Designing an antibody Fv against a Clostridium DUF6673 protein

A glutamate stands out in the binding site of this target, a DUF6673 domain-containing protein from Clostridium. It sits on a helix, close to a lysine and among leucine, phenylalanine and valine side chains, placing a negative charge in the middle of a greasy surface. The structures and binding effects described here are all predictions, and none has been measured.

Target sequence, possibly one domain of the protein: MIINGVELKDLDILDLEVAEKYEKALKSVENISKKVQGMTIVESIKTQCNVIFKVFNDLFGEGTDKEVFGDKVNLMTCLKAFEELVSQVNTPNSEMKKMLDKYSSNRATRRSKK

Starting Fv: VH: QVQLQESGPGLVAPSQSLSITCTVSGFSLTVFEVNWVRQPPGKGLEWLGMIWGDGSTSYNSALKSRLSISKDNSKSQVFLKMNSLHTDDTARYYCARQLFDLIYYWGQGTTVTVSS VL: DIVLTQSPASLSASVGETVTITCRASGNVGINLAWYQQKQGKSPQLLVYYIKFLIDGVPSRFSGSGSGTQYSLKINSLQPDDFGSYYCQHDNYDSITFGGGTKLEIK

Folding the sequences together gives this model.
């Protein structure tokens, strides 16, 4: 998959370990808007970007955040990279997409609810 | 690519109920929040409410007693229901998706006229 | 809870002019102040977030500023594409408020 112009391995969401890591990553992002409420701009950018860096490192391995983002901490780049990640996991090849659209839209996410 | 498209009744009589469907594509409703916003002719934007990925909702306090937002994640649809319509409810109704705390993607809107 | 009061409600200006639109909040909004542009017959589009940051593709002649309860959107050297309506917006996590809007018309 391509994230922020960088090629990363595809995630096989039919693999249980991959699916569990993905659900955990989604949960870590879920309440970020509430968590950053009342923060300064600097604190908010750091907190949101660091959560996203951890998502990429947990899913693709340590150091992936440096591969995708370099040394730059930019909020919009991080938010868009997360959006690209979620979009590409949720739009697999045509056969897998049809199966996932039919069965998985609520199940994996229900398991990750707080 | 993220898309949202509103579909509504067009013309509704006063005292009836309004039902609008937002059909989405390019993202999962289990991940991203969706908001409802309306705009009366020649007037400003008014936030109506939102639904989170987990299905929890929040509403504009002035309208809360007449509003219900729900969704069907498997059909990629978000629903707005408004009861006890008045002519003042004539507006263009939008659904819009958040990117974190930013309302980033908007549907084209659908016009609803409340008239006898 | 928070009320956003925009001024002016409408404004006529010529191409090349500089205009400023203001947004007054009834209470402290922190950093969660955004601006939206809506061209005639189109959907709103996010223009500025966190008071001053431009969305990608927004020209640098747009600038947001402010703190506390007083915020502004400035448009330098107006272009024909800039005419339309502008809204400030506050996000209080579980509630969202828009300002009343400012209609910017070509003179």
């Amino acid at each position: 998959m391509i994230i922020n112009g960088v090629e990363l391995k595809d995630l096989d969401i039919l693999d249980l370990e991959v699916a569990e890591k993905y659900e955990k990553a989604l949960k870590s992002v879920e309440n970020i808007s509430k968590k950053v409420q009342g923060m300064t701009i600097v604190e908010s950018i750091k907190t949101q970007c660091n959560v996203i860096f951890k998502v990429f490192n947990d899913l693709f391995g340590e150091g992936t955040d440096k591969e995708v983002f370099g040394d730059k901490v930019n909020l919009m780049t991080c938010l868009k990279a997360f959006e690209e990640l979620v979009s590409q996991v949720n739009t697999p090849n045509s056969e897998m997409k049809k199966m996932l659209d039919k069965y998985s839209s609520n199940r994996a996410t229900r398991r990750s609810k707080k | 690519q993220v898309q949202l498209q509103e579909s509504g009744p067009g013309l509704v009589a006063p005292s009836q109920s309004l039902s609008i469907t937002c059909t989405v594509s390019g993202f999962s409703l289990t991940v991203f929040e969706v908001n409802w916003v309306r705009q009366p002719p020649g007037k400003g934007l008014e936030w109506l409410g939102m639904i989170w990925g987990d299905g929890s909702t929040s509403y504009n306090s002035a309208l809360k007693s007449r509003l219900s937002i729900s969704k069907d994640n498997s059909k990629s649809q978000v629903f707005l229901k408004m009861n006890s319509l008045h002519t003042d409810d004539t507006a263009r109704y939008y659904c819009a998706r958040q990117l974190f705390d930013l309302i980033y993607y908007w549907g084209q809107g659908t016009t609803v006229t409340v008239s006898s | 809870d928070i009320v956003l009061t925009q001024s002016p409600a409408s404004l006529s200006a010529s191409v090349g002019e500089t205009v400023t639109i203001t947004c007054r909040a009834s209470g402290n909004v922190g950093i969660n102040l955004a601006w939206y542009q809506q061209k005639q017959g189109k959907s709103p589009q996010l223009l500025v977030y966190y008071i001053k940051f431009l969305i990608d593709g927004v020209p640098s002649r747009f600038s947001g500023s402010g703190s506390g309860t007083q915020y502004s959107l400035k448009i330098n050297s107006l272009q024909p594409d800039d005419f339309g309506s502008y809204y400030c917006q506050h996000d209080n996590y579980d509630s969202i408020t828009f300002g009343g809007g400012t209609k910017l018309e070509i003179k």

Binder residues carry H: for the heavy chain or L: for the light chain, and target residues have no prefix. Numbering runs sequentially along each chain and follows no antibody scheme.

The glutamate is Glu83. It forms a salt bridge with H:Arg97, while H:Leu99 lies against it and against Leu79 and Lys80. Nearby, H:Phe100 reaches between helices, and H:Val31 and H:Phe32 rest on Val86. The light chain covers the adjoining surface, including Ile41, Gln48 and Met76. Each round tests a mutation in the parent sequence, meaning the best design so far.

Round 1 tests H:Thr30→Ser, and for this variant binding to the target probably deteriorates. Neither side chain makes a lasting contact with the target from this spot in CDR-H1, so the interface offers no direct explanation. Threonine's extra methyl group may help shape the loop. The parent sequence stays.

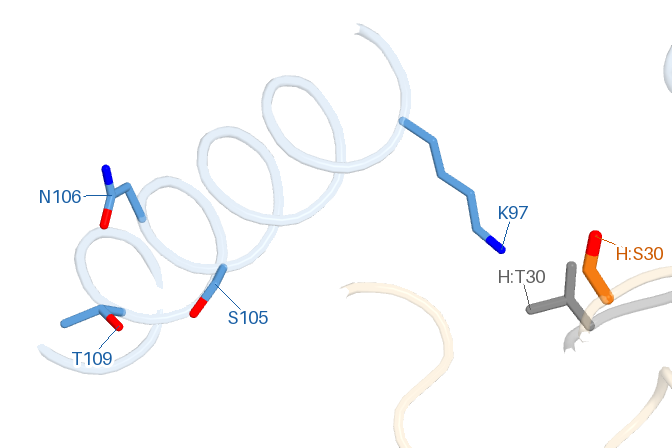
H:Thr30→Ser with target Lys97, Ser105, Asn106 and Thr109; in the close-ups the old side chain is gray, the new one orange and the target's residues blue. Throughout, dashed lines are the polar contacts of just the one model drawn; the text follows the consensus of the predictions, so the two can differ.

Round 2 tests L:Tyr49→Arg, which per the model probably impairs recognition of the target severely. This framework tyrosine lies against Met76, and aromatic rings make good partners for methionine's polarizable side chain. With arginine, the complex cannot be modelled reliably. Losing that ring is a plausible cause, and the tyrosine is kept.

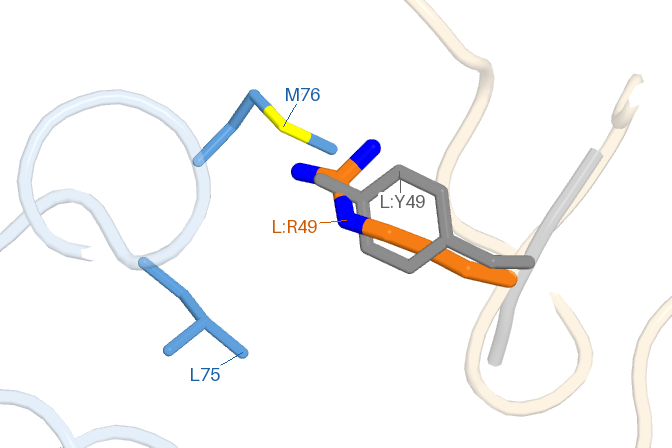
L:Tyr49→Arg, shown with target Leu75 and Met76.

Round 3 tests L:Phe53→Trp, after which the binder is expected to show a large loss in affinity relative to the parent sequence. The phenylalanine, in CDR-L2, makes a hydrophobic contact with Ile41. Tryptophan is also aromatic, yet no trustworthy binding arrangement emerges. Its double ring may be too bulky here, and the mutation is dropped.

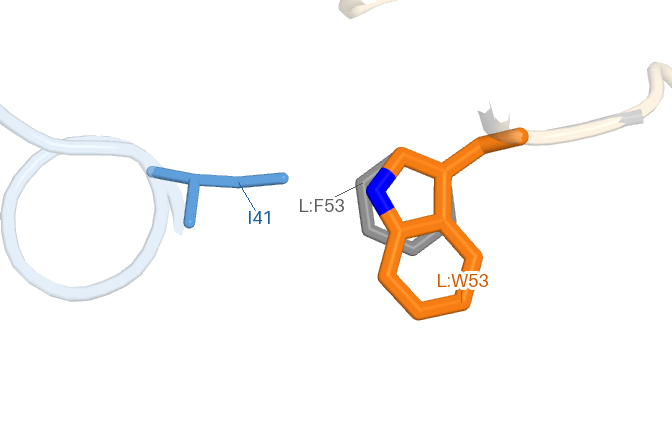
L:Phe53→Trp, shown with target Ile41.

Round 4 tests H:Tyr104→Leu, and predicted binding persists essentially unchanged. The CDR-H3 tyrosine lies along Lys80 and hydrogen-bonds to it, whereas leucine only grazes that residue. The bond apparently contributes little, as can happen when water competes for the same polar groups. With no gain on offer, the parent sequence stays.

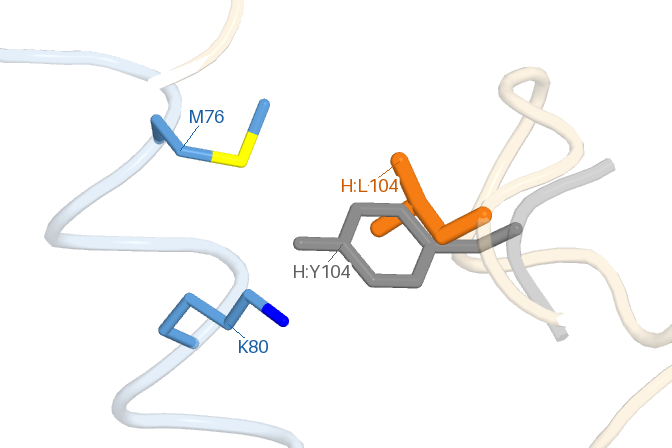
H:Tyr104→Leu, shown with target Met76 and Lys80.

Round 5 tests H:Tyr105→Trp, which the model suggests impairs recognition of the target. This next CDR-H3 tyrosine hydrogen-bonds to both Lys80 and Glu83, as suits a hydroxyl that can donate and accept. Tryptophan still leans on Glu83 but loses the hydrogen bonds. A new salt bridge from L:Asp56 to Lys80 seems not to make up for them, and the tyrosine remains.

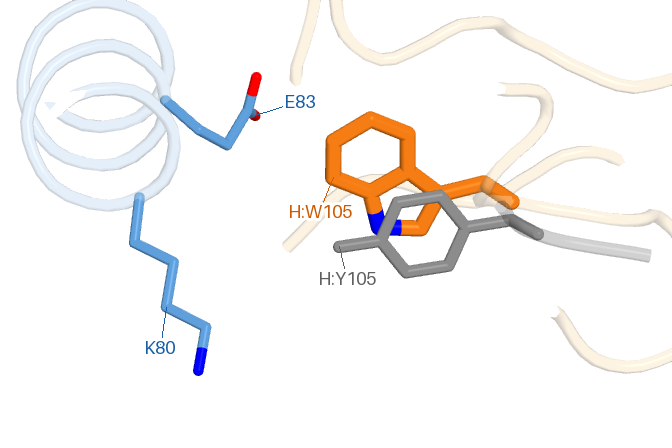
H:Tyr105→Trp, shown with target Lys80 and Glu83.

Round 6 tests H:Leu102→Tyr, and the computed result is a steep loss in affinity. The leucine, also in CDR-H3, only brushes Met76 and Leu79, but with tyrosine the model cannot place the Fv with confidence. A light contact need not mean spare room: the rigid ring might crowd the target or disturb its own loop. Leucine is retained.

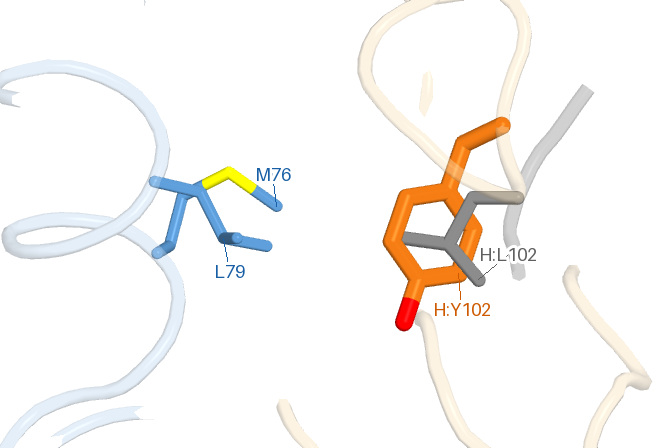
H:Leu102→Tyr, shown with target Met76 and Leu79.

Round 7 tests L:Ile31→His, and for this variant binding probably improves. The isoleucine in CDR-L1 rests against Thr40 and Ile41, where a target loop runs into a helix. Histidine keeps the Ile41 contact, trades Thr40 for Val36 and Ser44, and hydrogen-bonds to Ser44 and the backbone of Met39. Loops often expose backbone groups that need partners, and a compact polar ring seems able to satisfy them while still fitting against hydrophobic neighbours. This variant becomes the parent sequence.

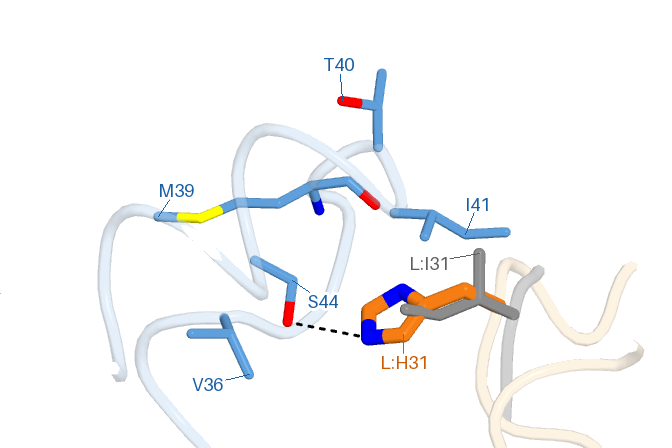
L:Ile31→His, shown with target Val36, Met39, Thr40, Ile41 and Ser44.

Round 8 tests L:His31→Arg, which per the model probably impairs recognition compared with the new parent sequence. Arginine covers the same Val36, Ile41 and Ser44 and hydrogen-bonds to the backbone of Val36 and Met39, but the bond to Ser44 disappears. Elsewhere, L:Phe53 loses a contact it now has with Ile45, while H:Val31 gains Leu26. Polarity alone seems insufficient, and histidine's shape and bond to Ser44 may matter. Histidine stays.

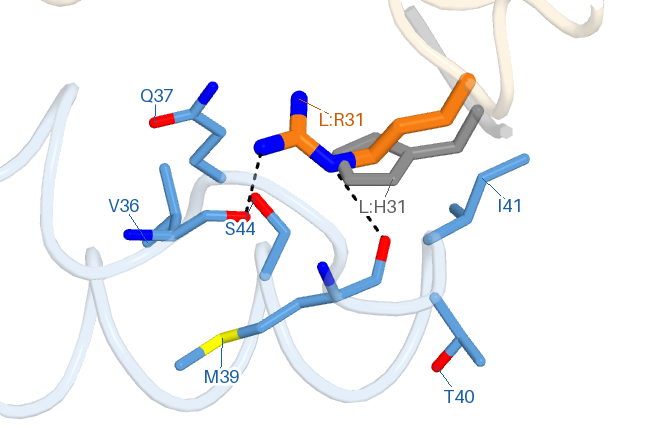
L:His31→Arg, shown with target Val36, Gln37, Met39, Thr40, Ile41 and Ser44.

Round 9 tests H:Phe100→Ile, after which the binder is predicted to lose a great deal of affinity. The CDR-H3 phenylalanine sits in a hydrophobic pocket formed by Val29, Ile32, Leu79 and Phe82. Isoleucine keeps the aliphatic partners and touches Ser33, but no longer reaches Phe82. H:Val31 and H:Phe32 pick up Phe82, and H:Val31 also meets Leu26, yet these contacts apparently cannot replace a well-filled pocket. The mutation is set aside.

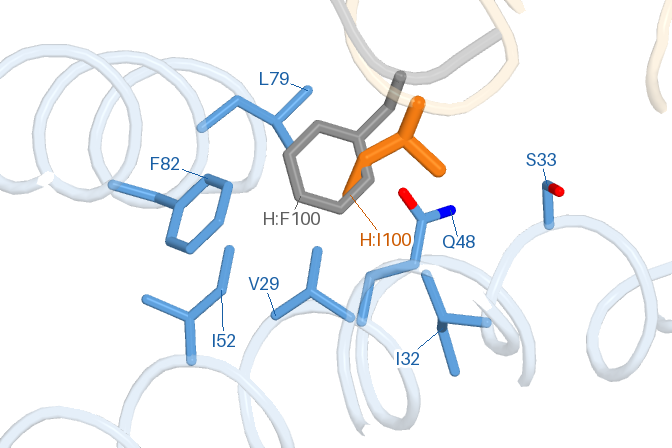
H:Phe100→Ile, shown with target Val29, Ile32, Ser33, Gln48, Ile52, Leu79 and Phe82.

Round 10 tests H:Phe32→Leu, and binding probably deteriorates sharply. In the current parent sequence this CDR-H1 ring lies against Glu83, while leucine finds no stable partner and the Fv shifts on the target. H:Val31 leaves Val86 for Leu26, and H:Leu99 loses Lys80 and Glu83. H:Val2 now touches Glu83 and H:Phe100 touches Gln48. The ring therefore seems to brace the heavy chain against the Glu83 helix, and it is kept.

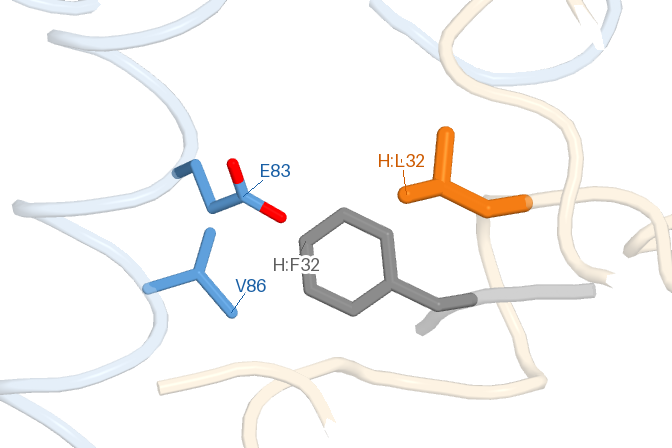
H:Phe32→Leu, shown with target Glu83 and Val86.

Round 11 tests L:Tyr49→Gly, which the model suggests badly impairs recognition. Glycine removes the side chain that meets Met76, and no dependable complex is found. Since a long charged residue and no side chain at all fare similarly, the likeliest common cause is the missing tyrosine ring. The parent sequence is unchanged.

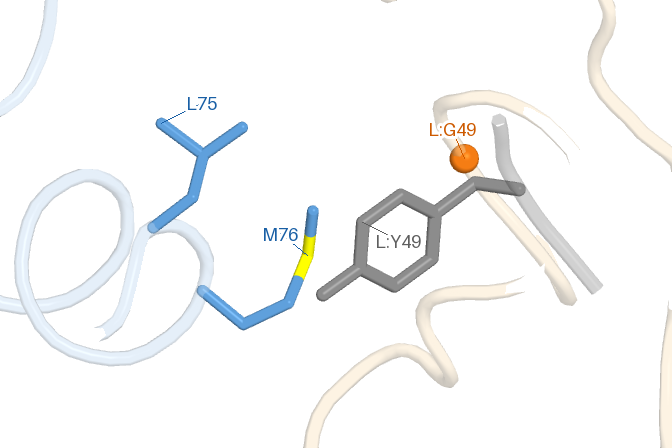
L:Tyr49→Gly, shown with target Leu75 and Met76.

Round 12 tests H:Asp54→Gly, after which the binder is expected to show a gain in affinity over the parent sequence. The aspartate in CDR-H2 sits near the target's Glu30, bringing negative charges together. Glycine makes no persistent contact, so the benefit probably comes from relieving that repulsion, though added backbone freedom could also help. H:Tyr104 loses its hydrogen bond to Lys80, which round 4 already suggests is dispensable. The mutation joins L:His31 in the parent sequence.

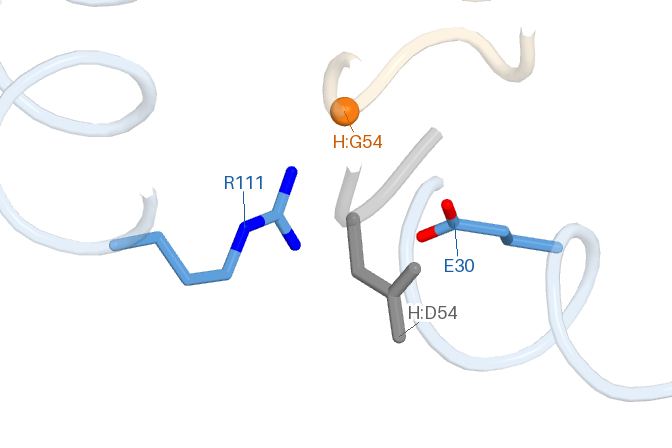
H:Asp54→Gly, shown with target Glu30 and Arg111.

Round 13 tests H:Phe100→Met, and for this variant binding probably deteriorates greatly. In this parent sequence the phenylalanine reaches Ile52 as well as Val29, Ile32, Leu79 and Phe82. Methionine loses Ile52 and Phe82 despite its length and flexibility. Both it and isoleucine are hydrophobic and both miss Phe82, which points to a need for a broad aromatic ring. Phenylalanine stays.

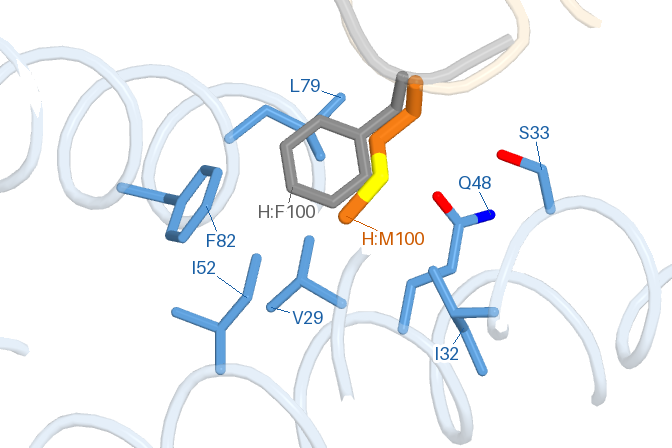
H:Phe100→Met, shown with target Val29, Ile32, Ser33, Gln48, Ile52, Leu79 and Phe82.

Round 14 tests L:Tyr50→Trp, which per the model probably impairs recognition severely. This CDR-L2 tyrosine rests on Leu75 and hydrogen-bonds to Gln48, matching a spot that is partly greasy and partly polar. The tryptophan complex is too uncertain to interpret. A wider ring with a differently placed donor may be unable to serve both partners, and the mutation is discarded.

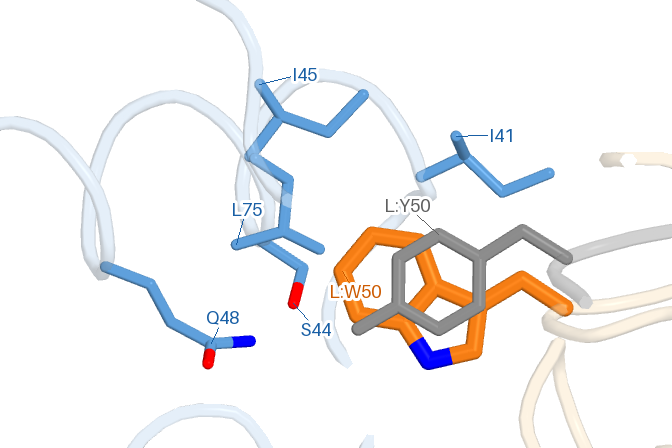
L:Tyr50→Trp, shown with target Ile41, Ser44, Ile45, Gln48 and Leu75.

Round 15 tests L:Tyr50→Gly, and a large loss in affinity is predicted. Glycine has no side chain to offer Leu75 or Gln48, and the model settles on no convincing arrangement. Crowding cannot explain this result, so the position seems to need tyrosine's particular fit, though these variants do not separate the ring's role from the hydroxyl's. Tyrosine is retained.

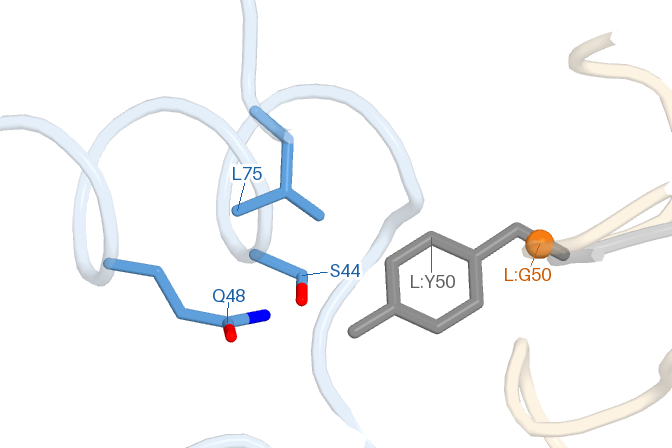
L:Tyr50→Gly, shown with target Ser44, Gln48 and Leu75.

Round 16 tests H:Gly26→Arg, and binding probably persists unchanged. Both residues only skim Ser87 from the edge of CDR-H1, so the long charged side chain presumably stays in solvent. A backbone hydrogen bond appears between L:Asp91 and Gln37, far from the mutation, without evident benefit. The parent sequence keeps its glycine.

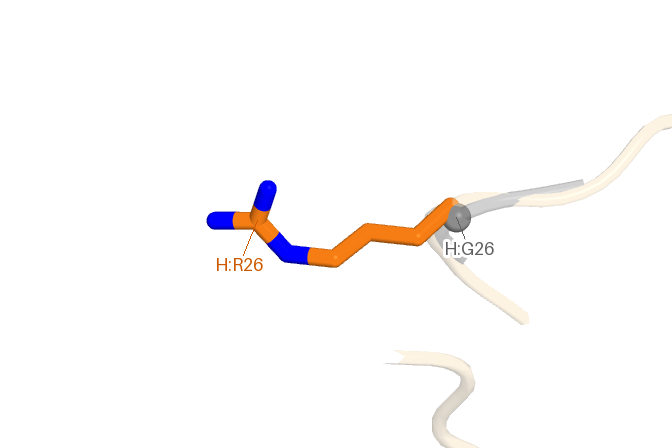
H:Gly26→Arg, with no target residue close enough to be drawn.

Round 17 tests H:Tyr105→Phe, which the model suggests greatly impairs recognition. Only the hydroxyl is removed: the ring stays against Glu83, but the hydrogen bonds to Lys80 and Glu83 vanish. H:Val31 also loses Val86, H:Phe32 trades Glu83 for Phe82, and H:Leu99 loses Lys80. New hydrogen bonds from H:Glu33 to Ser33 and from the H:Gly54 backbone to Glu30 do not appear to compensate. Together with round 5, this suggests the hydroxyl anchors the surrounding contacts, and tyrosine stays.

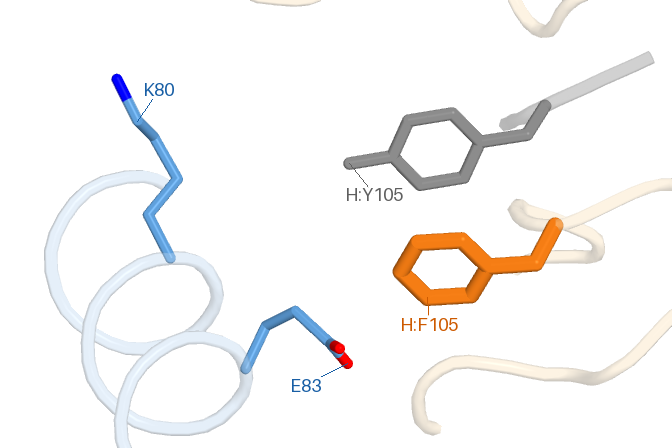
H:Tyr105→Phe, shown with target Lys80 and Glu83.

The best design overall is L:Ile31→His + H:Asp54→Gly. It is predicted to bind far better than the starting Fv, and its interface is modelled with confidence.

Final Fv: VH: QVQLQESGPGLVAPSQSLSITCTVSGFSLTVFEVNWVRQPPGKGLEWLGMIWGGGSTSYNSALKSRLSISKDNSKSQVFLKMNSLHTDDTARYYCARQLFDLIYYWGQGTTVTVSS VL: DIVLTQSPASLSASVGETVTITCRASGNVGHNLAWYQQKQGKSPQLLVYYIKFLIDGVPSRFSGSGSGTQYSLKINSLQPDDFGSYYCQHDNYDSITFGGGTKLEIK

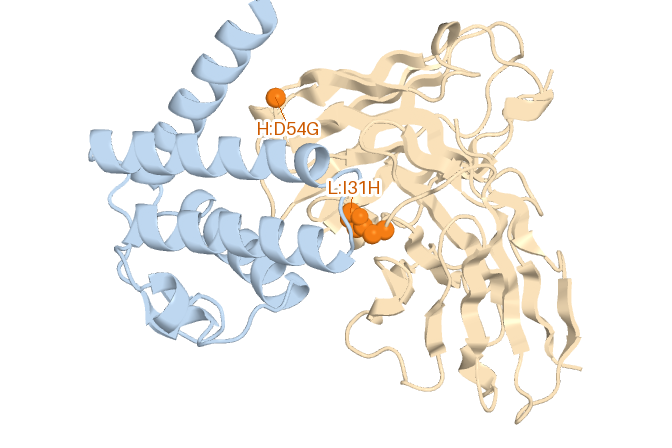
The whole final complex, with the target pale blue, the binder pale orange and the side chains that differ from the start as orange spheres.

For this target, the predictions favor a hydrophobic anchor beside well-placed polar groups. They favor phenylalanine at H:100, filling the pocket of Val29, Ile32, Ile52, Leu79 and Phe82, and another at H:32, against Glu83 and Val86. The charged pair Lys80 and Glu83 is best served by the hydroxyl of H:Tyr105. The H:Arg97 salt bridge and the hydrophobic contacts of H:Leu99 persist in the final design, although neither position is tested.

On the light chain, the predictions favor histidine at L:31 for Ser44 and the Met39 backbone, tyrosine at L:49 for Met76, tyrosine at L:50 for Gln48 and Leu75, and phenylalanine at L:53 for Ile41 and Ile45. L:Tyr93, also untested, covers Ser33, Lys34 and Gln37.

They disfavor a negative charge at H:54 near Glu30, non-aromatic replacements for the anchoring rings, and bulkier rings at L:50, L:53, H:102 or H:105. Threonine is preferred to serine at H:30 for reasons the contacts do not reveal, while H:26 and H:104 tolerate the substitutions tried, with no predicted gain.